Interviewer: This site on an acyl-CoA thioesterase from a Candidatus Lokiarchaeota archaeon mixes greasy side chains with charged ones. An antibody has to cover the former while leaving the latter with partners or access to water.

The target sequence is: MSDLKDNFVKRLLSVKDSIKVKVRFDDTDAMGVVHFKNYLIYLDDGFVAFMNQIENPVEIAVVKEGIVFPVKKIDIVYENFAKFGDYIIVNTQIKEVGKSSITFLHQMYRKSDNALLAKVECIRLIMNLQTKELLNAQKFLTKYV

The starting antibody Fv is: VH: EVQLVESGGGLVQPGGSLRLSCAASEFSVSIPVISWVRQAPGKGLEWVSVITWDSETDYADSVKGRFTISRDNSKNTLYLQMNSLRAEDTGVYYCARYLVRILGYWGQGTLVTVSS VL: DIQMTQSPSSLSASVGDRVTITCQASQDIGNSLNWYQQKPGKAPKLLIFDTSNLNTGVPSRFSASGSGTDFTFTISSLQPEDIATYYCHQDVSDELTFGQGTRLEIK

Predicted structure:
């Protein structure tokens, strides 16, 4: 049982999830390009989709278990622009599992030509909302295993 | 320990219907991704159907429109409703629980025979 | 759909022999390939995940390697309890695909 959980965490580090998001008119500025802040919406979409893929849905954690994921740090490098009507491919993976944190790597590409749009490292804490206590990341990731 | 126990298999005529059950213990069927996988006599494994935590479902082309996967959280049980059964549906049916795209827990299987 | 082709379909070997089974994917699946063992009358059991990682409790005589489209599963010294059918399995798509299986028998 515990050995299966250790193998599961090792597997999670190799998982890569990919989603497609459509650039909405509201995402863009007056020049018709995605405002830099709205890439944060896309990385959140990637985070939620990744957690669904590893069978640990954010909706259940937040709504039913009172677990929240405050962002501690985001590091973004922007390489190219996206426009209204573009599709963005958001690739998400875990870079590192800390004691009470998970570092996500998000890589975002324009679907039409595979141009890299942004590369993101995002550190999220795992916290019980009611008690404000930080939770052990490995235990959180394996709670259904 | 995590267990999956299939039941409801049996002999049925072509065109008939059968409902398989998969009872889970030591985990809730409402969280993990769970699949039905079948094996015709002397043949390999064939994926049949999958259900996710948010009740999205998918089916192999060979059963699409005839089979329906579902779950009853109050009974902690997964179902496979099989309609319009054909001889090629004959086999052992396993339910299997995913551990992120790998099938880490399997039941013992239940035999379905579709024969005149 | 991703097609998985195992080779050979059956194999007969002596105790102590080195046994090799191959699996080829119809397109690049990275390292998303797993190996299952199924003994007669039993449900399949996961042996190896993500190309080369041994599942807990699996003897060290089992190993696997590969990437992309070509994967290899090896038993370094065949034991009598290794009589089984072995399946490769890709997990890139939601429609999971198994190889057709390799039946392994002792001479």

How do they meet?

Designer: However plausible, every structure and binding effect here is a prediction, not a measurement. H: and L: mark the heavy and light chains, target residues have no prefix, and numbering is sequential along each chain. H:Val100 in CDR-H3 rests against Phe8 and Ile54, both in helices, while its backbone hydrogen-bonds to Arg11 and Glu55. L:Asp50 and L:Asp91 form salt bridges with Arg11.

Interviewer: What does H:Val100Leu do in the first trial?

Designer: Computed binding goes down. Leucine is longer than valine and branches farther from the backbone, so it may fit less comfortably against Phe8 and Ile54. That is an inference, since the variant has no reliable pose.

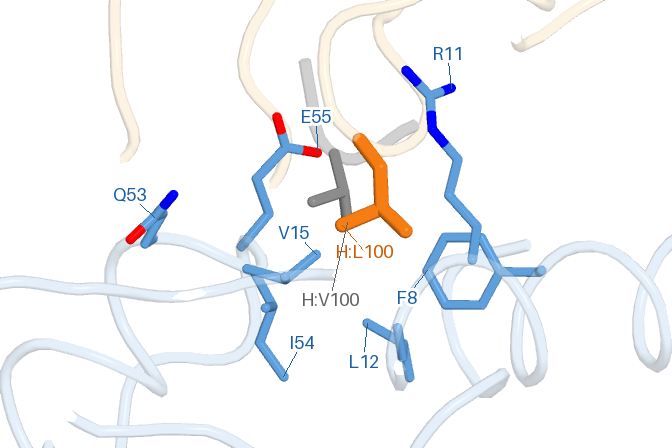
H:Val100Leu near Phe8, Arg11, Ile54 and Glu55, with the old side chain gray, the new one orange and target residues blue. Each close-up shows one of several predicted models, with close polar atoms joined by dashes; the text follows the consensus of the predictions, so the two can differ.

Interviewer: And H:Arg101Val, next door?

Designer: It makes a poorer predicted binder. The arginine lies against Gln53, which a short, nonpolar valine might not reach, but the new contacts are uncertain.

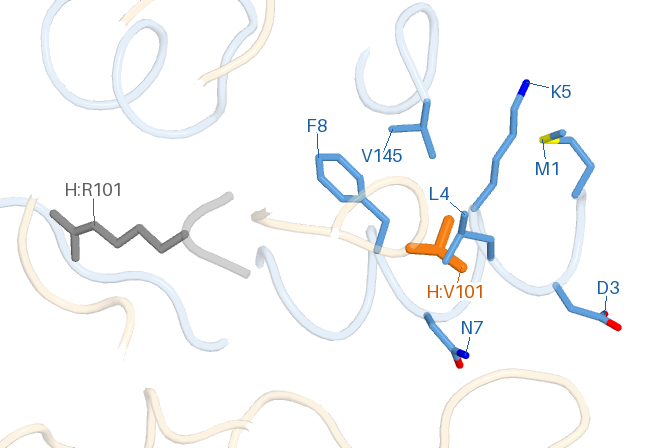
H:Arg101Val, with the variant laid onto the earlier pose, near Asp3, Leu4, Asn7 and Phe8.

Interviewer: What about H:Pro32Phe together with H:Val100Leu?

Designer: The modelled interface deteriorates. The proline in CDR-H1 only grazes Glu55, and phenylalanine adds bulk while freeing the backbone. The variant cannot be placed reliably, and since the leucine is unfavorable alone, the phenylalanine's share is unknown.

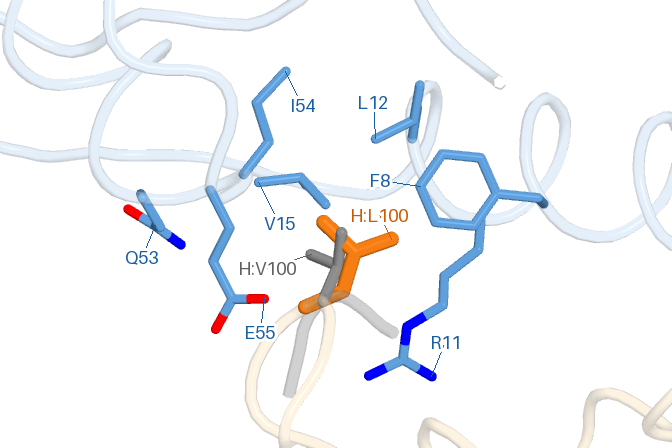
H:Val100Leu beside Phe8, Arg11, Ile54 and Glu55.

Interviewer: How does H:Trp53Lys fare with H:Leu99Trp?

Designer: Computed binding drops. H:Trp53 in CDR-H2 originally covers Asn52, Pro57, Glu59 and Ile60, while H:Leu99 in CDR-H3 touches Phe8. A large ring disappears from one place and appears in another, and without a trustworthy pose I cannot say which matters.

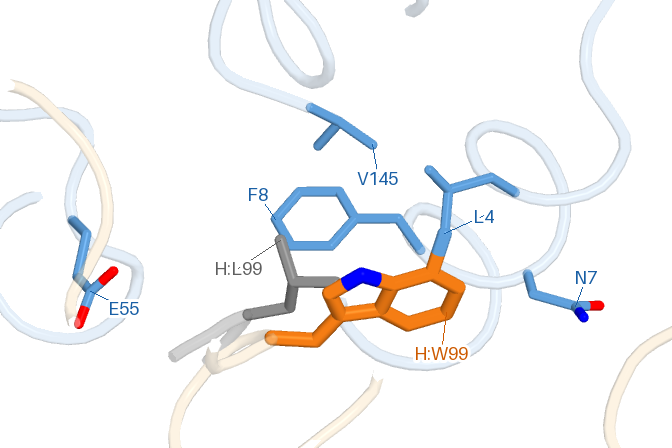
H:Leu99Trp near Leu4, Phe8 and Val145.

Interviewer: And H:Pro32Phe with H:Trp53Lys?

Designer: This pair is also a poorer predicted binder, so the starting design stays. Replacing the proline near Glu55 and the ring over Pro57 could alter both loop shape and packing, though the resulting arrangement is unresolved.

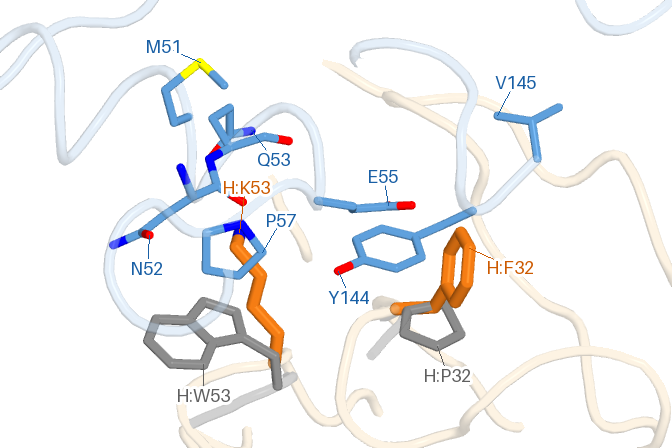
H:Trp53Lys and H:Pro32Phe, with the variant laid onto the earlier pose, near Asn52, Glu55 and Pro57.

Interviewer: What happens with L:Leu54Phe in CDR-L2?

Designer: The modelled interface improves, making this the best design so far. The leucine hardly meets Asn7, whereas the phenylalanine hydrogen-bonds to it through its backbone. Framework residue L:Phe49 gains contact with Leu4, while L:Thr56 loses its packing against Asp3 and its hydrogen bond to Asn7. The ring probably acts indirectly, by changing how the loop sits.

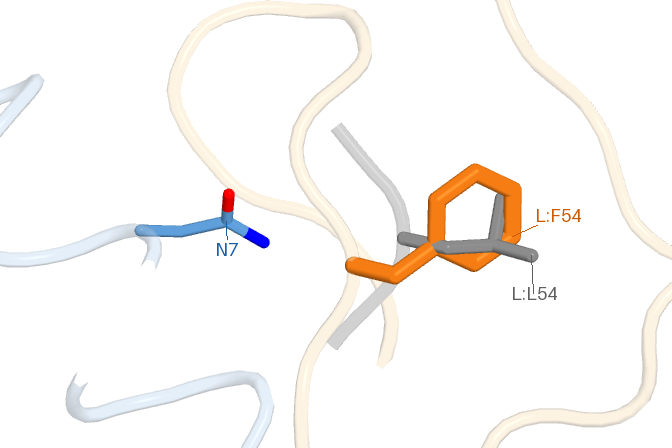
L:Leu54Phe beside Asn7, with the old binder laid onto the new pose.

Interviewer: With that carried forward, what does L:Thr56Arg do?

Designer: Computed binding falls. The threonine in CDR-L2 now hydrogen-bonds to the backbone of Leu4. A long, charged arginine may be unable to reproduce that close approach, but no dependable pose confirms it.

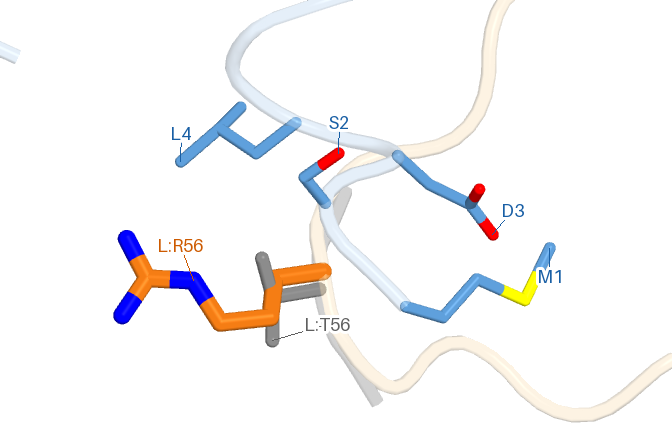
L:Thr56Arg near Ser2, Asp3 and Leu4.

Interviewer: And H:Val100Leu in this new setting?

Designer: It gives a far poorer predicted binder. Valine still holds Phe8, Ile54, Arg11 and Glu55 as before, while the leucine variant has no clear placement. The light-chain change does not appear to make room for it.

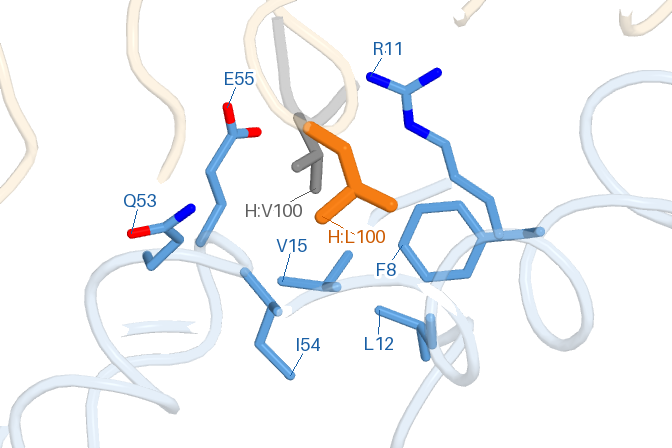
H:Val100Leu among Phe8, Arg11, Leu12 and Ile54.

Interviewer: What comes of L:Asn31Lys with L:Asn53Leu?

Designer: Computed binding goes up sharply, and both join the best design so far. L:Asn53 in CDR-L2 touches only Asn7, whereas leucine also reaches Lys10, plausibly lying along the hydrocarbon part of that lysine. H:Val100 also gains packing against Glu55. Position L:31 in CDR-L1 has no lasting target contact with either side chain, but this trial alone cannot divide the credit.

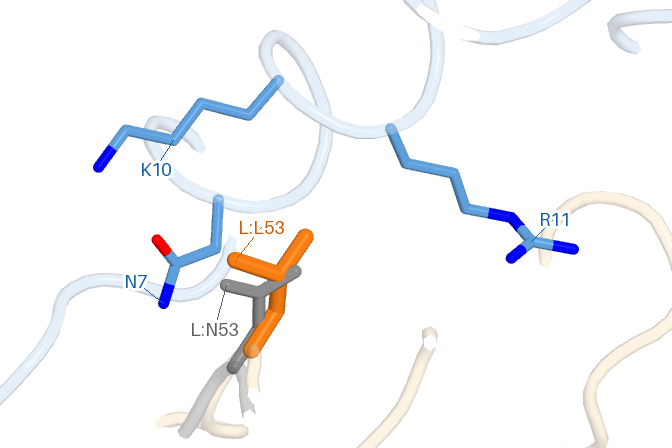
L:Asn53Leu beside Asn7, Lys10 and Arg11.

Interviewer: How does that design respond to H:Val100Leu?

Designer: Its modelled interface deteriorates. Leucine keeps Ile54 and the backbone hydrogen bond to Glu55, but stops packing against Phe8 and Glu55. It leans on Arg11 instead of hydrogen-bonding to it, which suggests that the larger side chain displaces the backbone.

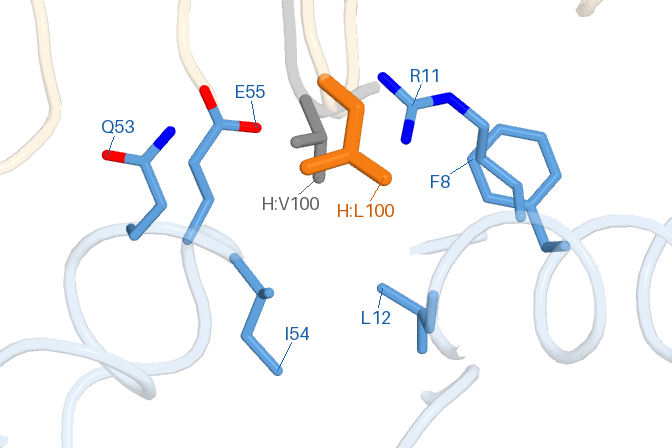
H:Val100Leu with Phe8, Arg11, Ile54 and Glu55.

Interviewer: What if H:Trp53Lys accompanies H:Val100Leu?

Designer: Computed binding goes down steeply. The tryptophan by now rests on Asn52 and Pro57, and lysine holds neither. Leucine touches Phe8 and Ile54 but loses the backbone hydrogen bonds. H:Tyr105 gains a hold on Val145, yet H:Val33 leaves Glu55, H:Leu99 leaves Leu4, and H:Ile102 leaves Arg11.

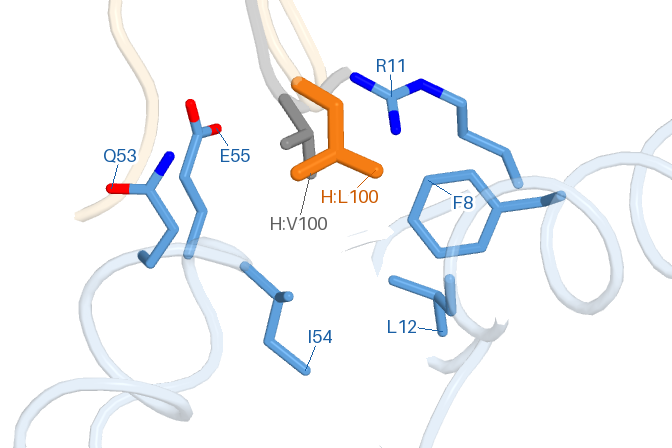
H:Val100Leu near Phe8, Gln53, Ile54 and Glu55.

Interviewer: And H:Trp53Lys alone?

Designer: Computed binding is about the same, and the tryptophan stays. Lysine lies against Asn52 and Pro57 too, perhaps using its long carbon chain in place of the ring, although H:Val33 and H:Val100 stop packing against Glu55. This points to the leucine, alone or in combination, as the source of the previous decline.

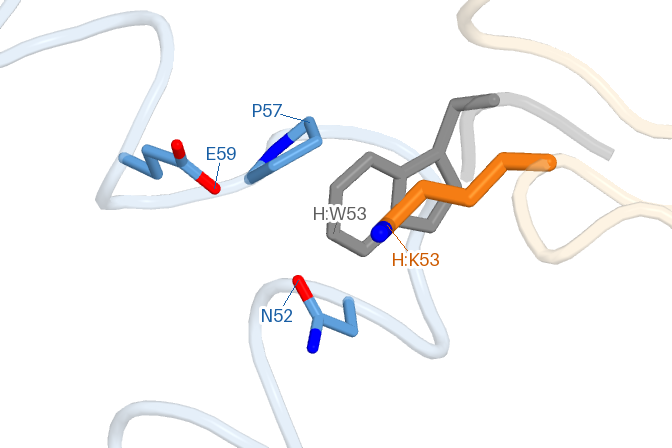
H:Trp53Lys beside Asn52, Pro57 and Glu59.

Interviewer: What does L:Glu95His do in CDR-L3?

Designer: It makes a better predicted binder and is carried forward. Neither side chain steadily touches the target. The substitution removes a negative charge, but the contacts do not explain the gain.

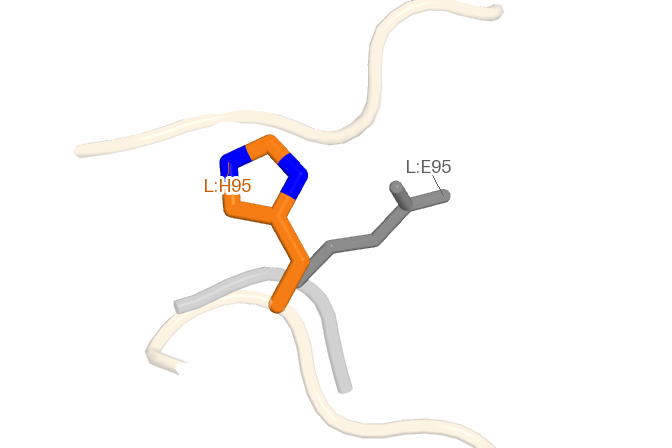
L:Glu95His, with no target residue close enough to be drawn.

Interviewer: With the histidine in place, what about H:Val100Leu?

Designer: The modelled interface deteriorates greatly. Leucine contacts Phe8, Arg11 and Ile54 and keeps the backbone bond to Glu55, but the bond to Arg11 is missing again. H:Ile102 and L:Phe49 also lose Arg11, while H:Leu99 trades Leu4 for Tyr144. An extra methylene seems enough to disturb the arginine's surroundings.

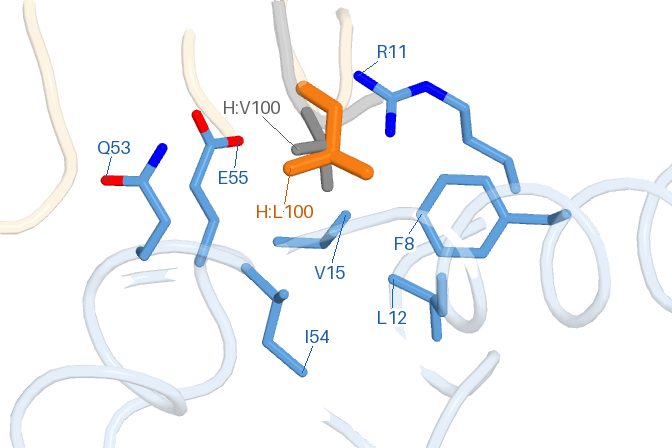
H:Val100Leu near Phe8, Arg11, Val15 and Ile54.

Interviewer: And H:Trp53Lys plus H:Val100Leu on the same design?

Designer: That is a much poorer predicted binder. Lysine only brushes Asn52 and Pro57. Leucine retains valine's packing partners, yet lacks the backbone bond to Arg11. Although L:Leu53 now reaches Arg11, that arginine loses H:Ile102 and its salt bridge with L:Asp91, and H:Val33 loses Glu55. Preserving the nonpolar contacts at H:100 is apparently insufficient.

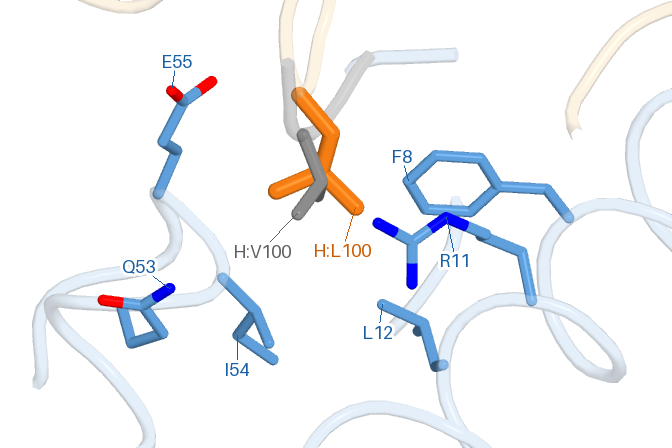
H:Val100Leu alongside Phe8, Arg11, Ile54 and Glu55.

Interviewer: What happens with L:Leu53Asn, which restores the original residue?

Designer: Computed binding falls sharply, so the leucine stays. Asparagine keeps Asn7 but gives up Lys10, and H:Val100 loses its packing against Glu55, reversing the earlier gains. Because L:Lys31 is still present, this trial isolates the leucine as a major contributor. Whether that lysine adds anything remains open.

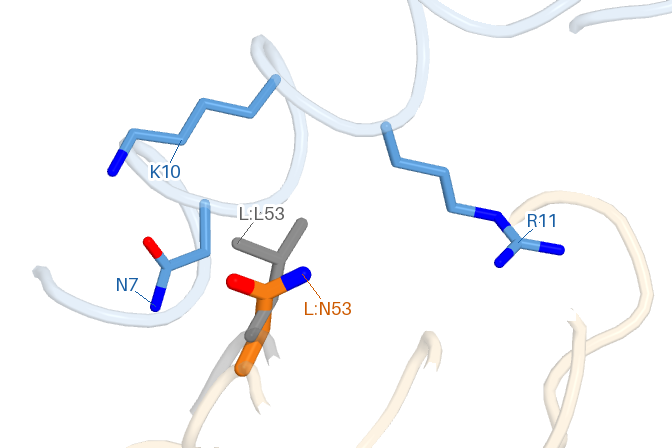
L:Leu53Asn beside Asn7, Lys10 and Arg11.

Interviewer: How about H:Ser55Gly in CDR-H2?

Designer: Computed binding is essentially unchanged, and the serine is retained. Neither residue makes a persistent target contact. Nearby H:Trp53 picks up Glu59, possibly because glycine loosens the loop, but with no clear benefit.

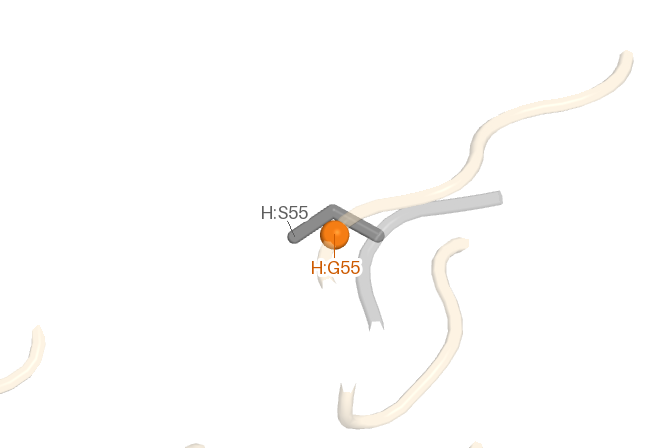
H:Ser55Gly, with no target residue near enough to be drawn.

Interviewer: Which design comes out best overall?

Designer: The one with L:Asn31Lys, L:Asn53Leu, L:Leu54Phe and L:Glu95His, and an unchanged heavy chain. It is a far better predicted binder than the start, and its interface is modelled with confidence.

Its sequence is: VH: EVQLVESGGGLVQPGGSLRLSCAASEFSVSIPVISWVRQAPGKGLEWVSVITWDSETDYADSVKGRFTISRDNSKNTLYLQMNSLRAEDTGVYYCARYLVRILGYWGQGTLVTVSS VL: DIQMTQSPSSLSASVGDRVTITCQASQDIGKSLNWYQQKPGKAPKLLIFDTSLFNTGVPSRFSASGSGTDFTFTISSLQPEDIATYYCHQDVSDHLTFGQGTRLEIK

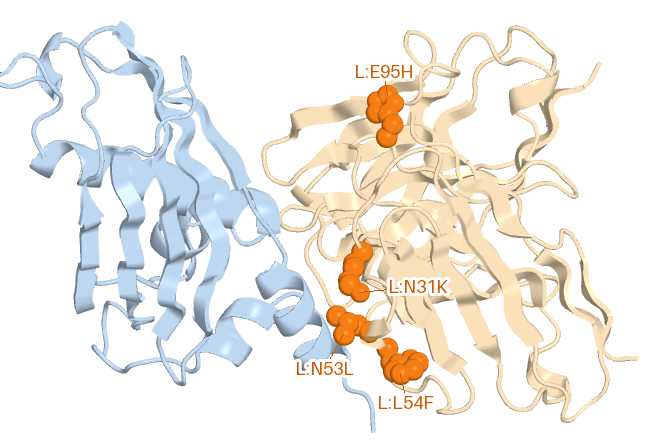
The whole final complex, with the target pale blue, the binder pale orange and side chains that differ from the start as orange spheres.

Interviewer: So what does this target want from a binder?

Designer: The predictions favor a compact valine at H:100, seated against Phe8 and Ile54 with its backbone bonded to Arg11 and Glu55. Around Arg11, the best model keeps acidic partners at L:50 and L:91 and nonpolar packing from L:Phe49 and H:Ile102, though no substitution tests those positions.

Along the same helix, the predictions favor a nonpolar leucine at L:53 spanning Asn7 and Lys10, phenylalanine at L:54 with its backbone bonded to Asn7, and a small, polar threonine at L:56. Histidine is preferred to glutamate at L:95 for reasons that remain unclear, and H:53 accepts tryptophan or, as a lone substitution, lysine.

They argue against asparagine at L:53, arginine at L:56, valine at H:101 and, most consistently, leucine at H:100. Added nonpolar surface is expected to help beside Lys10, but at H:100 even a modest enlargement appears to cost the backbone bond to Arg11.